# Recognizing an aromatic patch with charged edges

The site on this bacterial VRR-NUC domain-containing protein poses a mixed problem. A binder must cover exposed phenylalanine and tryptophan rings while accommodating basic residues on the neighboring strands and a glutamate on a helix. Nothing here has been made or assayed: structures and binding effects alike are predictions.

Target sequence: MIESDFTRAVHKKIPATVRKWKINDNFFGGVSDAFYRRLDGVGSPTWVEYKYIKALPKRESTLIVPKLSAQQRVWLEEAEAAGEKAFVIVGYKSKGVVYALDELDGITCEEFQKRLQSYQQLADVITASVQM

Starting antibody Fv: VH: EVQLVQSGAEVKKPGASVKVSCKASGYTFTLYYMHWVRQAPGQGLEWIGYIDPYEGEPTYARKFQGRVTMTADTSTSTVYMELSSLRSEDTAVYYCARLGPSQGFTFLYWGQGTLVTVSS VL: DVQVTQSPSSLSASVGDRVTITCRSSQSLKDEDGFDMLSWYLHKPGKAPQLLIYEVSLRASGVPDRFSGSGSGTDFTLTISSLQPEDFATYYCQQQYSSRITFGQGTKVEIK

A model of the two together, with the target as the first chain:
Amino acid sequence: MIESDFTRAVHKKIPATVRKWKINDNFFGGVSDAFYRRLDGVGSPTWVEYKYIKALPKRESTLIVPKLSAQQRVWLEEAEAAGEKAFVIVGYKSKGVVYALDELDGITCEEFQKRLQSYQQLADVITASVQM
Amino acid sequence: EVQLVQSGAEVKKPGASVKVSCKASGYTFTLYYMHWVRQAPGQGLEWIGYIDPYEGEPTYARKFQGRVTMTADTSTSTVYMELSSLRSEDTAVYYCARLGPSQGFTFLYWGQGTLVTVSS
Amino acid sequence: DVQVTQSPSSLSASVGDRVTITCRSSQSLKDEDGFDMLSWYLHKPGKAPQLLIYEVSLRASGVPDRFSGSGSGTDFTLTISSLQPEDFATYYCQQQYSSRITFGQGTKVEIK
């Protein structure tokens, strides 16, 4: 499984009441992988950067740090400062963990494993974020 | 607030070059491509190309390939568009424009326009 | 390249009239999630273009509700339900599907 397979699996669980867009074209330099909003365009959108890891660190105390470029990090930070929602999802097998922007220095492997969510649970997080 | 402020009007003779500037403010300059669009009198809007100000890499519309050069100066948050071998049909108002991603990658922000007149 | 073609090229109408402008794409503008990637702009002489409608039917901020958009796939329509004097302008469709931007040739709306 690769990052794009993981992202697609999450998107299949997002209801049709959410406009979802996997951004594959480079219209922007640092834009996140995905954009979500209400169908009617009302409210603030949610920006998500997807990452995928194939293996866990051996030690449970090792930090799992999402590997973002400088531009990806700035994009998410500026979106949040502007009142939009922004977070990172790190996938592992068929599950993933939602990282807030203040968690981007990493979380321990132990905590990562405790926070693993299903595709449906991740889709529910995204769906709730655009309705706030 | 996002603002795009362009250099002033230019009058040029055929065969010369013109360089139009666009100074951006109110956002992180390197996160967004800058596009250029023109409108000649009695004509429609015409896309010229864009530049990635982070990498300095432009993409040009096929019609302008070989005559247009775009550059970016990150220290001044300014993009330049230079059009060479000018002809009378290059007389137009030239706009810089930036996409607004929350509204479907549409041109939400525009400069005020720069009139370039090419006359013999 | 994705081409978009407008009709008519110009029209004259009276204040209060319903005006329709059509835009046809050389290929489907529908993204992988089924959303059509077409926008509309208003352009007046001496002013920068103004976004009116994005993703076929969503009005940009501050755009009056007399402007509406419809269509899907390759055929799209901008409607002005009751034309106002300030609506004298040239209208452009633009495909949002490709980073190699293309505009329709424009429709000039003149007030009688």

Numbering is sequential along each chain. Binder residues are marked heavy or light, and all others belong to the target. Initially, heavy Tyr33 and Leu99 cover the target's Phe27–Phe28 loop, heavy Leu31 lies against the helix bearing Trp75, and light-chain carboxylates meet target Arg19, Lys20 and Arg37. Each trial modifies the baseline, the best design so far.

## Trial 1

Heavy Tyr33→Asn and Glu55→Lys leave predicted binding about the same, so the baseline stands. The smaller heavy Asn33 still touches Phe27 and Phe28, and hydrogen-bonds to the backbone of Phe27 instead of Asn26. Heavy position 55 makes no lasting contact with either charge.

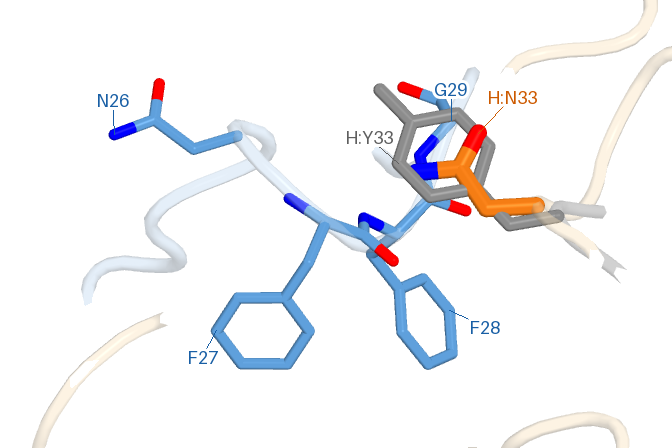
Heavy Tyr33→Asn beside Asn26, Phe27 and Phe28, with the old side chain gray, the new one orange and target residues blue. Here and below, any dashes link polar atoms that lie close in one sampled model; the discussion ignores those that don't recur across predictions.

## Trial 2

With heavy Tyr32→Gln, Tyr33→Asn and Tyr54→Glu plus light Asp33→Tyr, predicted binding is much weaker. The variant cannot be placed reliably. It removes rings that lay against Phe28, Trp75 and Gln71, along with the charge paired with Lys20, and any of these losses may matter.

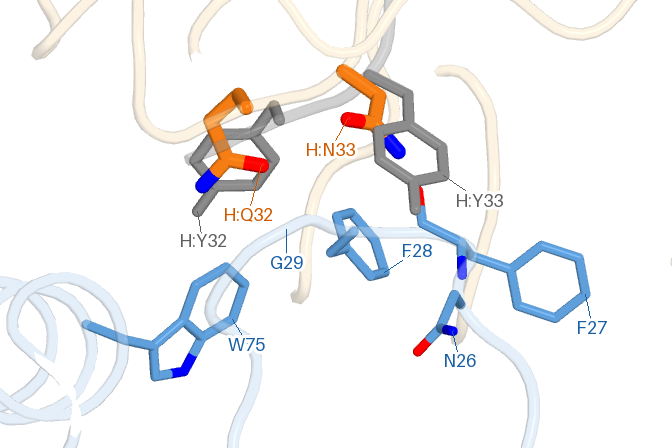
Heavy Tyr33→Asn and Tyr32→Gln, overlaid on the baseline pose near Phe27, Phe28 and Trp75.

## Trial 3

Light Asp33→Glu and Phe35→Ile are predicted to improve binding, and both enter the baseline. The longer acid preserves the salt bridge to Lys20, while isoleucine stays against Arg19 but leaves Leu39. These contacts do not explain the gain.

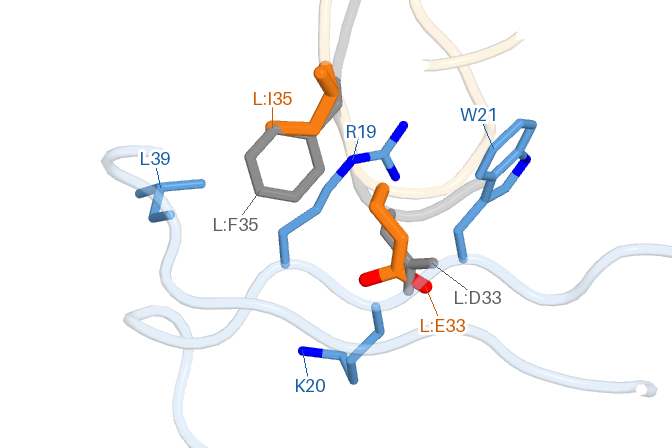
Light Asp33→Glu and Phe35→Ile with target Arg19, Lys20, Trp21 and Leu39.

## Trial 4

Heavy Leu31→Lys and Ser102→Thr with light Leu58→Phe underperform badly in silico. Heavy Leu31 rests on Gln71, Val74 and Trp75, its backbone bonded to Gly29 and Gly30. Lysine engages only Trp75 and Glu78, suggesting that a branched hydrocarbon fits this surface better. The other mutations may contribute, as heavy position 102 shifts from target Phe35 to Pro45 and light position 58 leaves Asp40.

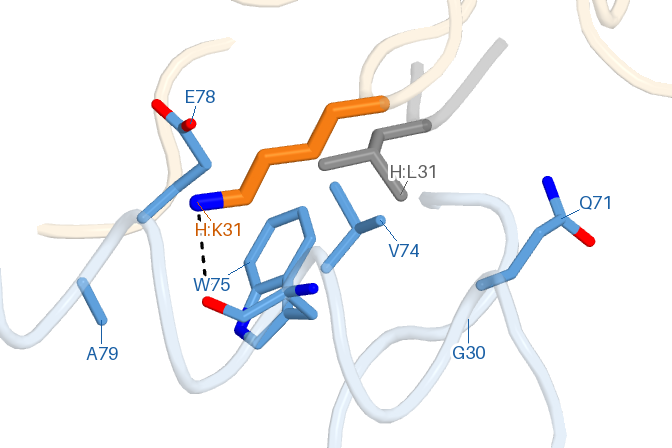
Heavy Leu31→Lys beside target Gln71, Val74, Trp75 and Glu78.

## Trial 5

Heavy Tyr33→Pro and light Asp31→Ser are predicted to impair binding severely. Proline keeps Phe27 and Phe28 but loses Asn26 and Gly29, and the backbone bond from heavy Leu31 to Gly30 disappears. Serine forfeits the salt bridge to Arg19. The costs of altered packing and lost charge cannot be separated here.

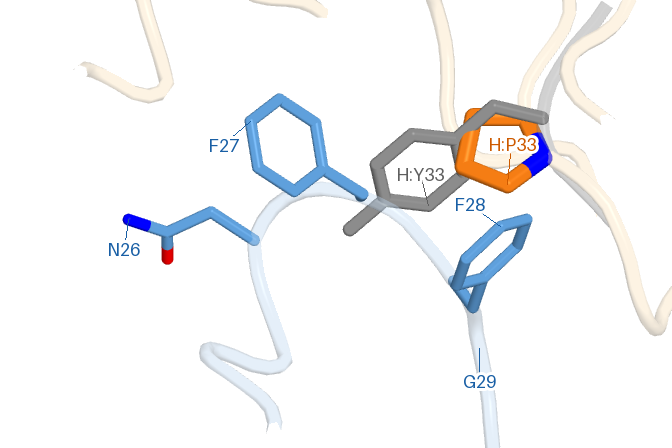
Heavy Tyr33→Pro at the target segment from Asn26 to Gly29.

## Trial 6

After heavy Thr30→Leu and Leu99→Trp, predicted binding is weaker. Losing the threonine hydroxyl removes a hydrogen bond to Gln71. Tryptophan keeps Phe28 but loses Phe27, and heavy Tyr32 and Pro101 both lose Phe28, perhaps because the indole crowds them.

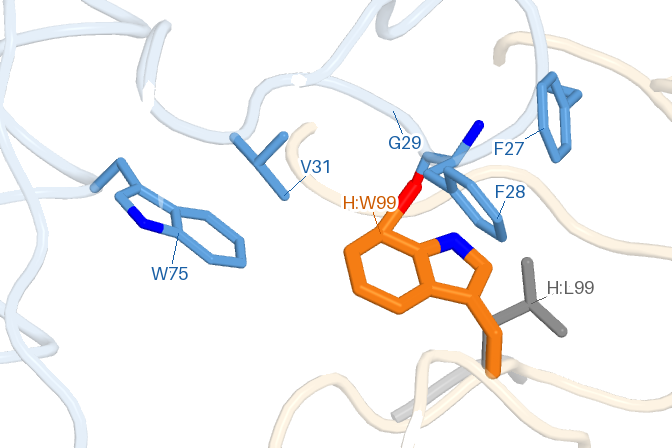
Heavy Leu99→Trp among target Phe27, Phe28, Val31 and Trp75.

## Trial 7

Heavy Tyr32→His, Tyr33→Asn and Glu55→Lys, together with light Met37→Arg, outperform the baseline in silico and are all carried forward. Histidine retains Trp75 but releases Phe28, and asparagine bonds to the backbone of Asn26 and Phe27. Heavy His35 and Tyr50 now reach Phe27, and heavy Asp52 bonds to Asn26, so the smaller residues may let the target loop settle differently.

Heavy Lys55 only grazes Asn26. Light Arg37 keeps Trp21 but brings a like charge near Arg19. No single mutation can claim the gain.

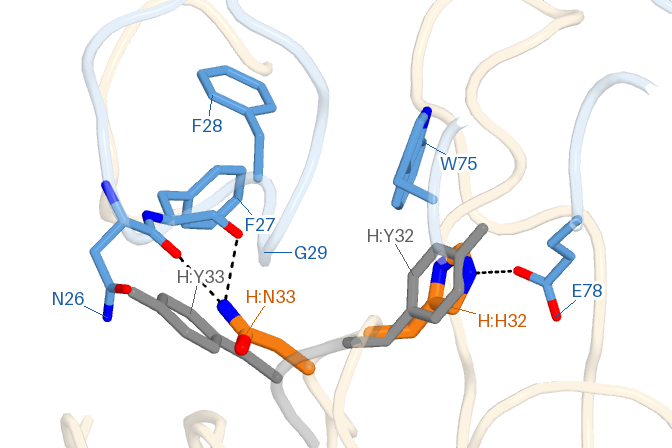
Heavy Tyr33→Asn and Tyr32→His with target Asn26, Phe27, Phe28 and Trp75.

## Trial 8

Heavy His32→Tyr and Tyr50→Val with light Gln96→Met give weaker predicted binding. The restored tyrosine touches Trp75 as histidine does. Both other positions lose Phe27, and hydrogen bonds to Asp25 and Asn26 vanish, making a looser hold on that loop the likelier cause.

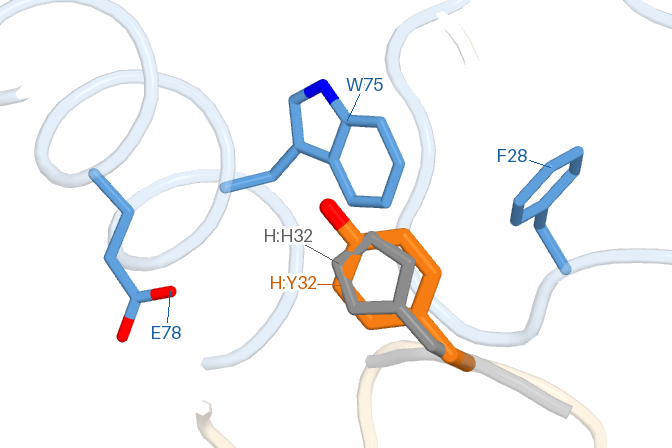
Heavy His32→Tyr near target Phe28, Trp75 and Glu78.

## Trial 9

Combining heavy Pro101→Met and Ser102→Leu with light Tyr54→His and Ser99→Val is predicted to impair binding greatly. No dependable pose emerges. In the baseline, the proline sits against Trp47 and Trp75, and light Ser99 bonds to Asp25. Added bulk or the missing hydroxyl could be responsible.

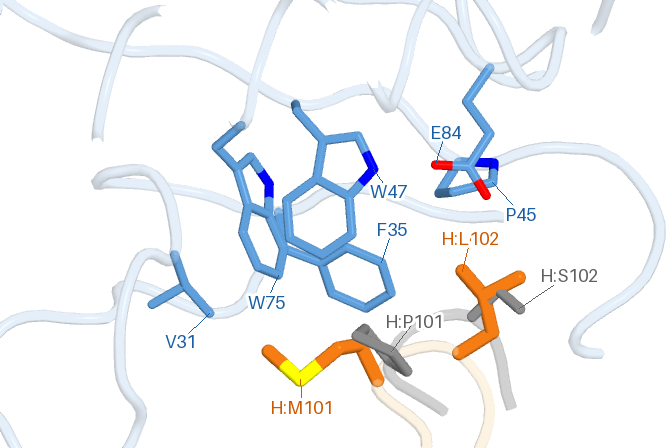
Heavy Pro101→Met and Ser102→Leu with target Pro45, Trp47, Trp75 and Glu84.

## Trial 10

The variant with heavy Asn33→Glu and Ser102→Glu plus light Ile35→Trp and Ser99→Val underperforms by a wide margin in silico. Its placement is uncertain, so explanations are tentative. Glutamate cannot donate hydrogen bonds to the target backbone as asparagine can, and an acid at heavy position 102 may repel Glu84.

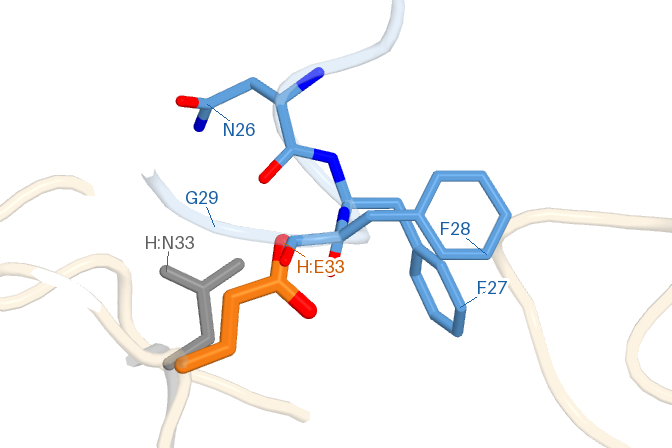
Heavy Asn33→Glu, overlaid on the baseline pose beside Asn26, Phe27 and Phe28.

## Trial 11

With heavy Asn33→Pro and light Glu33→Asp and Ile35→Phe, predicted binding is stronger. This becomes the baseline, reversing the mutations of trial 3. Proline trades hydrogen bonds for nonpolar contact with Phe27 and Phe28. Light Asp33 bonds to the Lys22 backbone instead of pairing with Lys20, light Phe35 recovers Leu39, and light Glu32 gains a bond to Asn24.

The same proline appears in trial 5, so that loss probably reflects the accompanying light Asp31→Ser or the different surroundings.

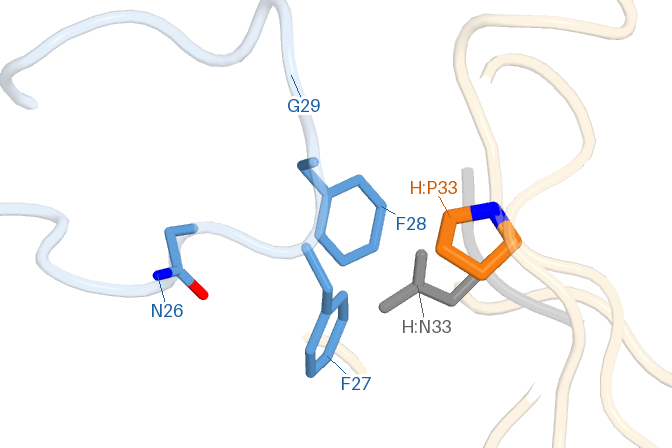
Heavy Asn33→Pro beside target Asn26, Phe27, Phe28 and Gly29.

## Trial 12

Heavy Tyr54→Phe and Leu99→Val with light Phe35→Thr and Ser99→Ala make predicted binding far weaker. Heavy Phe54 keeps Gln71, but valine falls short of Phe27 and Phe28, alanine leaves Phe27, and threonine loses Leu39. New polar contacts with Arg19 apparently cannot repay the lost packing.

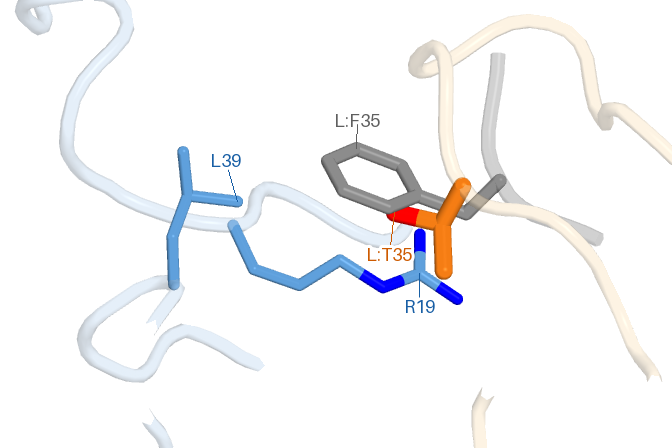
Light Phe35→Thr with target Arg19 and Leu39.

## Trial 13

Heavy Leu31→His with light Asp31→Gln and Glu55→Gln is predicted to impair binding sharply, and the modelled pose is unreliable. Neutral amides cannot reproduce the salt bridges to target Arg19 and Arg37, and histidine may suit Val74 and Trp75 less well than leucine does.

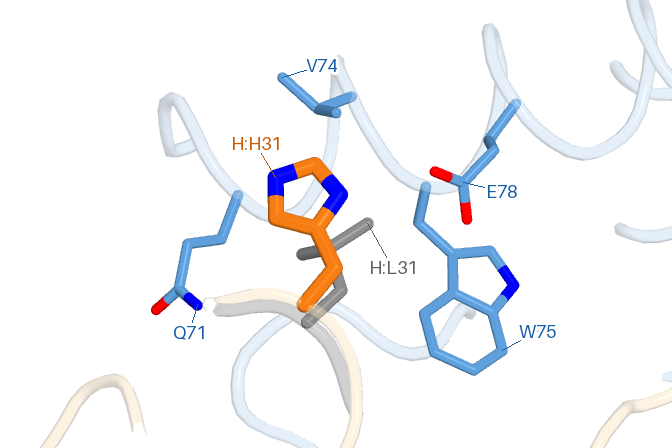
Heavy Leu31→His, overlaid on the baseline pose near Gln71, Val74 and Trp75.

## Trial 14

Heavy Pro101→Ala and light Glu55→Thr strongly underperform in silico. Alanine still touches Trp47 and Trp75. Threonine, however, replaces salt bridges to target Arg19 and Arg37 with a hydrogen bond to Arg19, and light Asp31 loses its own bridge. Disrupted charge pairing is the more plausible cause, although it is not isolated.

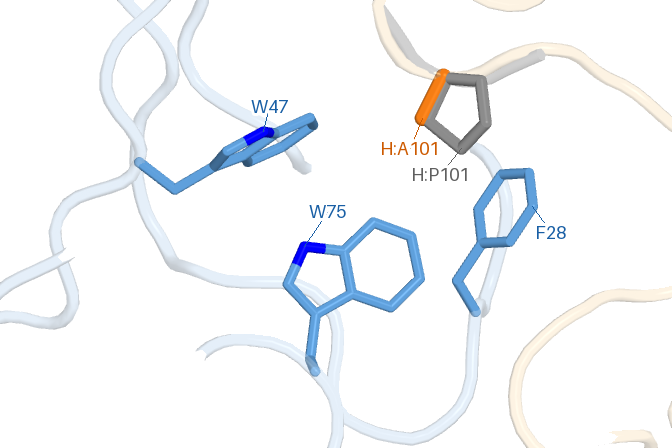
Heavy Pro101→Ala among target Phe28, Trp47 and Trp75.

## Trial 15

Following heavy Thr28→Ile, Pro33→Asn, Pro101→Leu and Ser102→Arg, predicted binding is much weaker. Isoleucine gives up hydrogen bonding to Glu78, asparagine exchanges ring packing for backbone bonds, and the light chain loses Asn24 and Gly41. Yet leucine adds Val31 and arginine forms a salt bridge with Glu84, so the contacts only partly explain so large a drop.

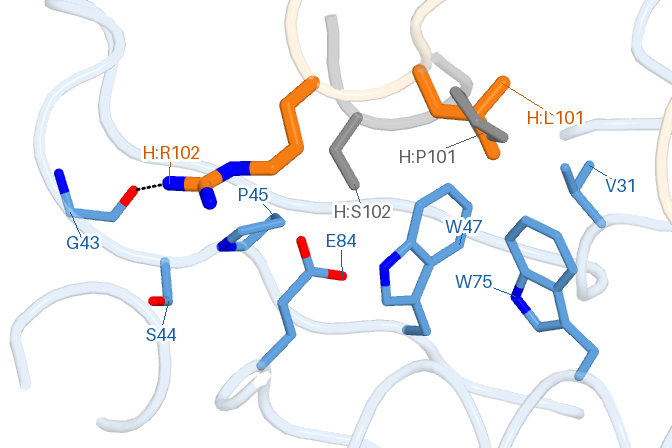
Heavy Ser102→Arg and Pro101→Leu with target Val31, Trp47, Trp75 and Glu84.

## Trial 16

Heavy Pro33→Phe, Ser102→Asn and Phe105→Ile plus light Glu55→Gln are predicted to impair binding substantially, leaving no trustworthy pose. The mutations remove a ring that lies against Trp21, Ile23, Phe28 and Trp47, and again neutralize a partner of the target's arginines. Either loss could matter.

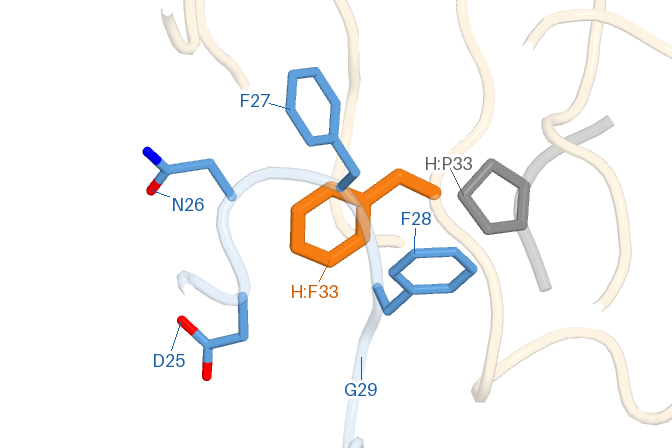
Heavy Pro33→Phe at the target segment from Asp25 to Gly29.

## Trial 17

Heavy Tyr54→Phe, Pro101→Arg and Phe105→Lys underperform the baseline in silico. Contact with Gln71 persists, arginine pairs with Glu78 and Glu84, and lysine pairs with Asp25. However, arginine leaves Trp47 and lysine abandons the phenylalanine's hydrophobic partners. The new salt bridges seem insufficient compensation, perhaps because charged groups are costly to strip of water.

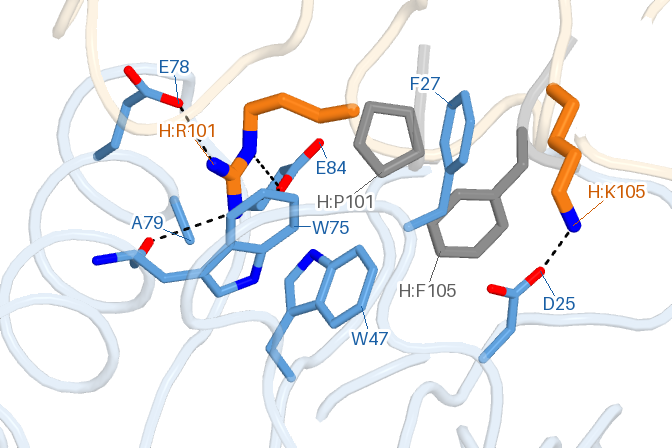
Heavy Pro101→Arg and Phe105→Lys with target Asp25, Trp47, Trp75, Glu78 and Glu84.

## What the site asks of a binder

The best design is that of trial 11, with far stronger predicted binding than the start and a confidently modelled interface. Its net mutations are heavy Tyr32→His, Tyr33→Pro and Glu55→Lys, and light Met37→Arg.

Final sequence: VH: EVQLVQSGAEVKKPGASVKVSCKASGYTFTLHPMHWVRQAPGQGLEWIGYIDPYKGEPTYARKFQGRVTMTADTSTSTVYMELSSLRSEDTAVYYCARLGPSQGFTFLYWGQGTLVTVSS VL: DVQVTQSPSSLSASVGDRVTITCRSSQSLKDEDGFDRLSWYLHKPGKAPQLLIYEVSLRASGVPDRFSGSGSGTDFTLTISSLQPEDFATYYCQQQYSSRITFGQGTKVEIK

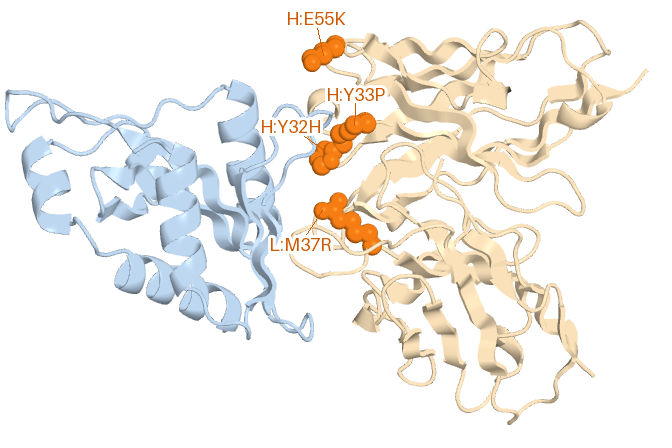
The final complex, with the target pale blue, the binder pale orange and side chains that differ from the start as orange spheres.

The predictions favor close nonpolar coverage of the aromatic center. Heavy Pro33 and Leu99 meet Phe27 and Phe28, with heavy Tyr50 and light Ser99 also against Phe27. Heavy Leu31, His32 and Pro101 surround Trp75, and heavy Phe105 reaches Trp21, Ile23, Phe28 and Trp47.

At the edges, they favor acids at light positions 31 and 55 facing the target's arginines, and small hydroxyl residues at heavy positions 28 and 102 bonding to Glu78 and Glu84.

They disfavor neutralizing those acids, placing charges at heavy positions 31, 101 or 105, resizing heavy Leu99, and enlarging heavy Ser102. Because every trial combines mutations, these preferences are inferences, but new salt bridges repeatedly fail to rescue predicted binding when established packing is lost.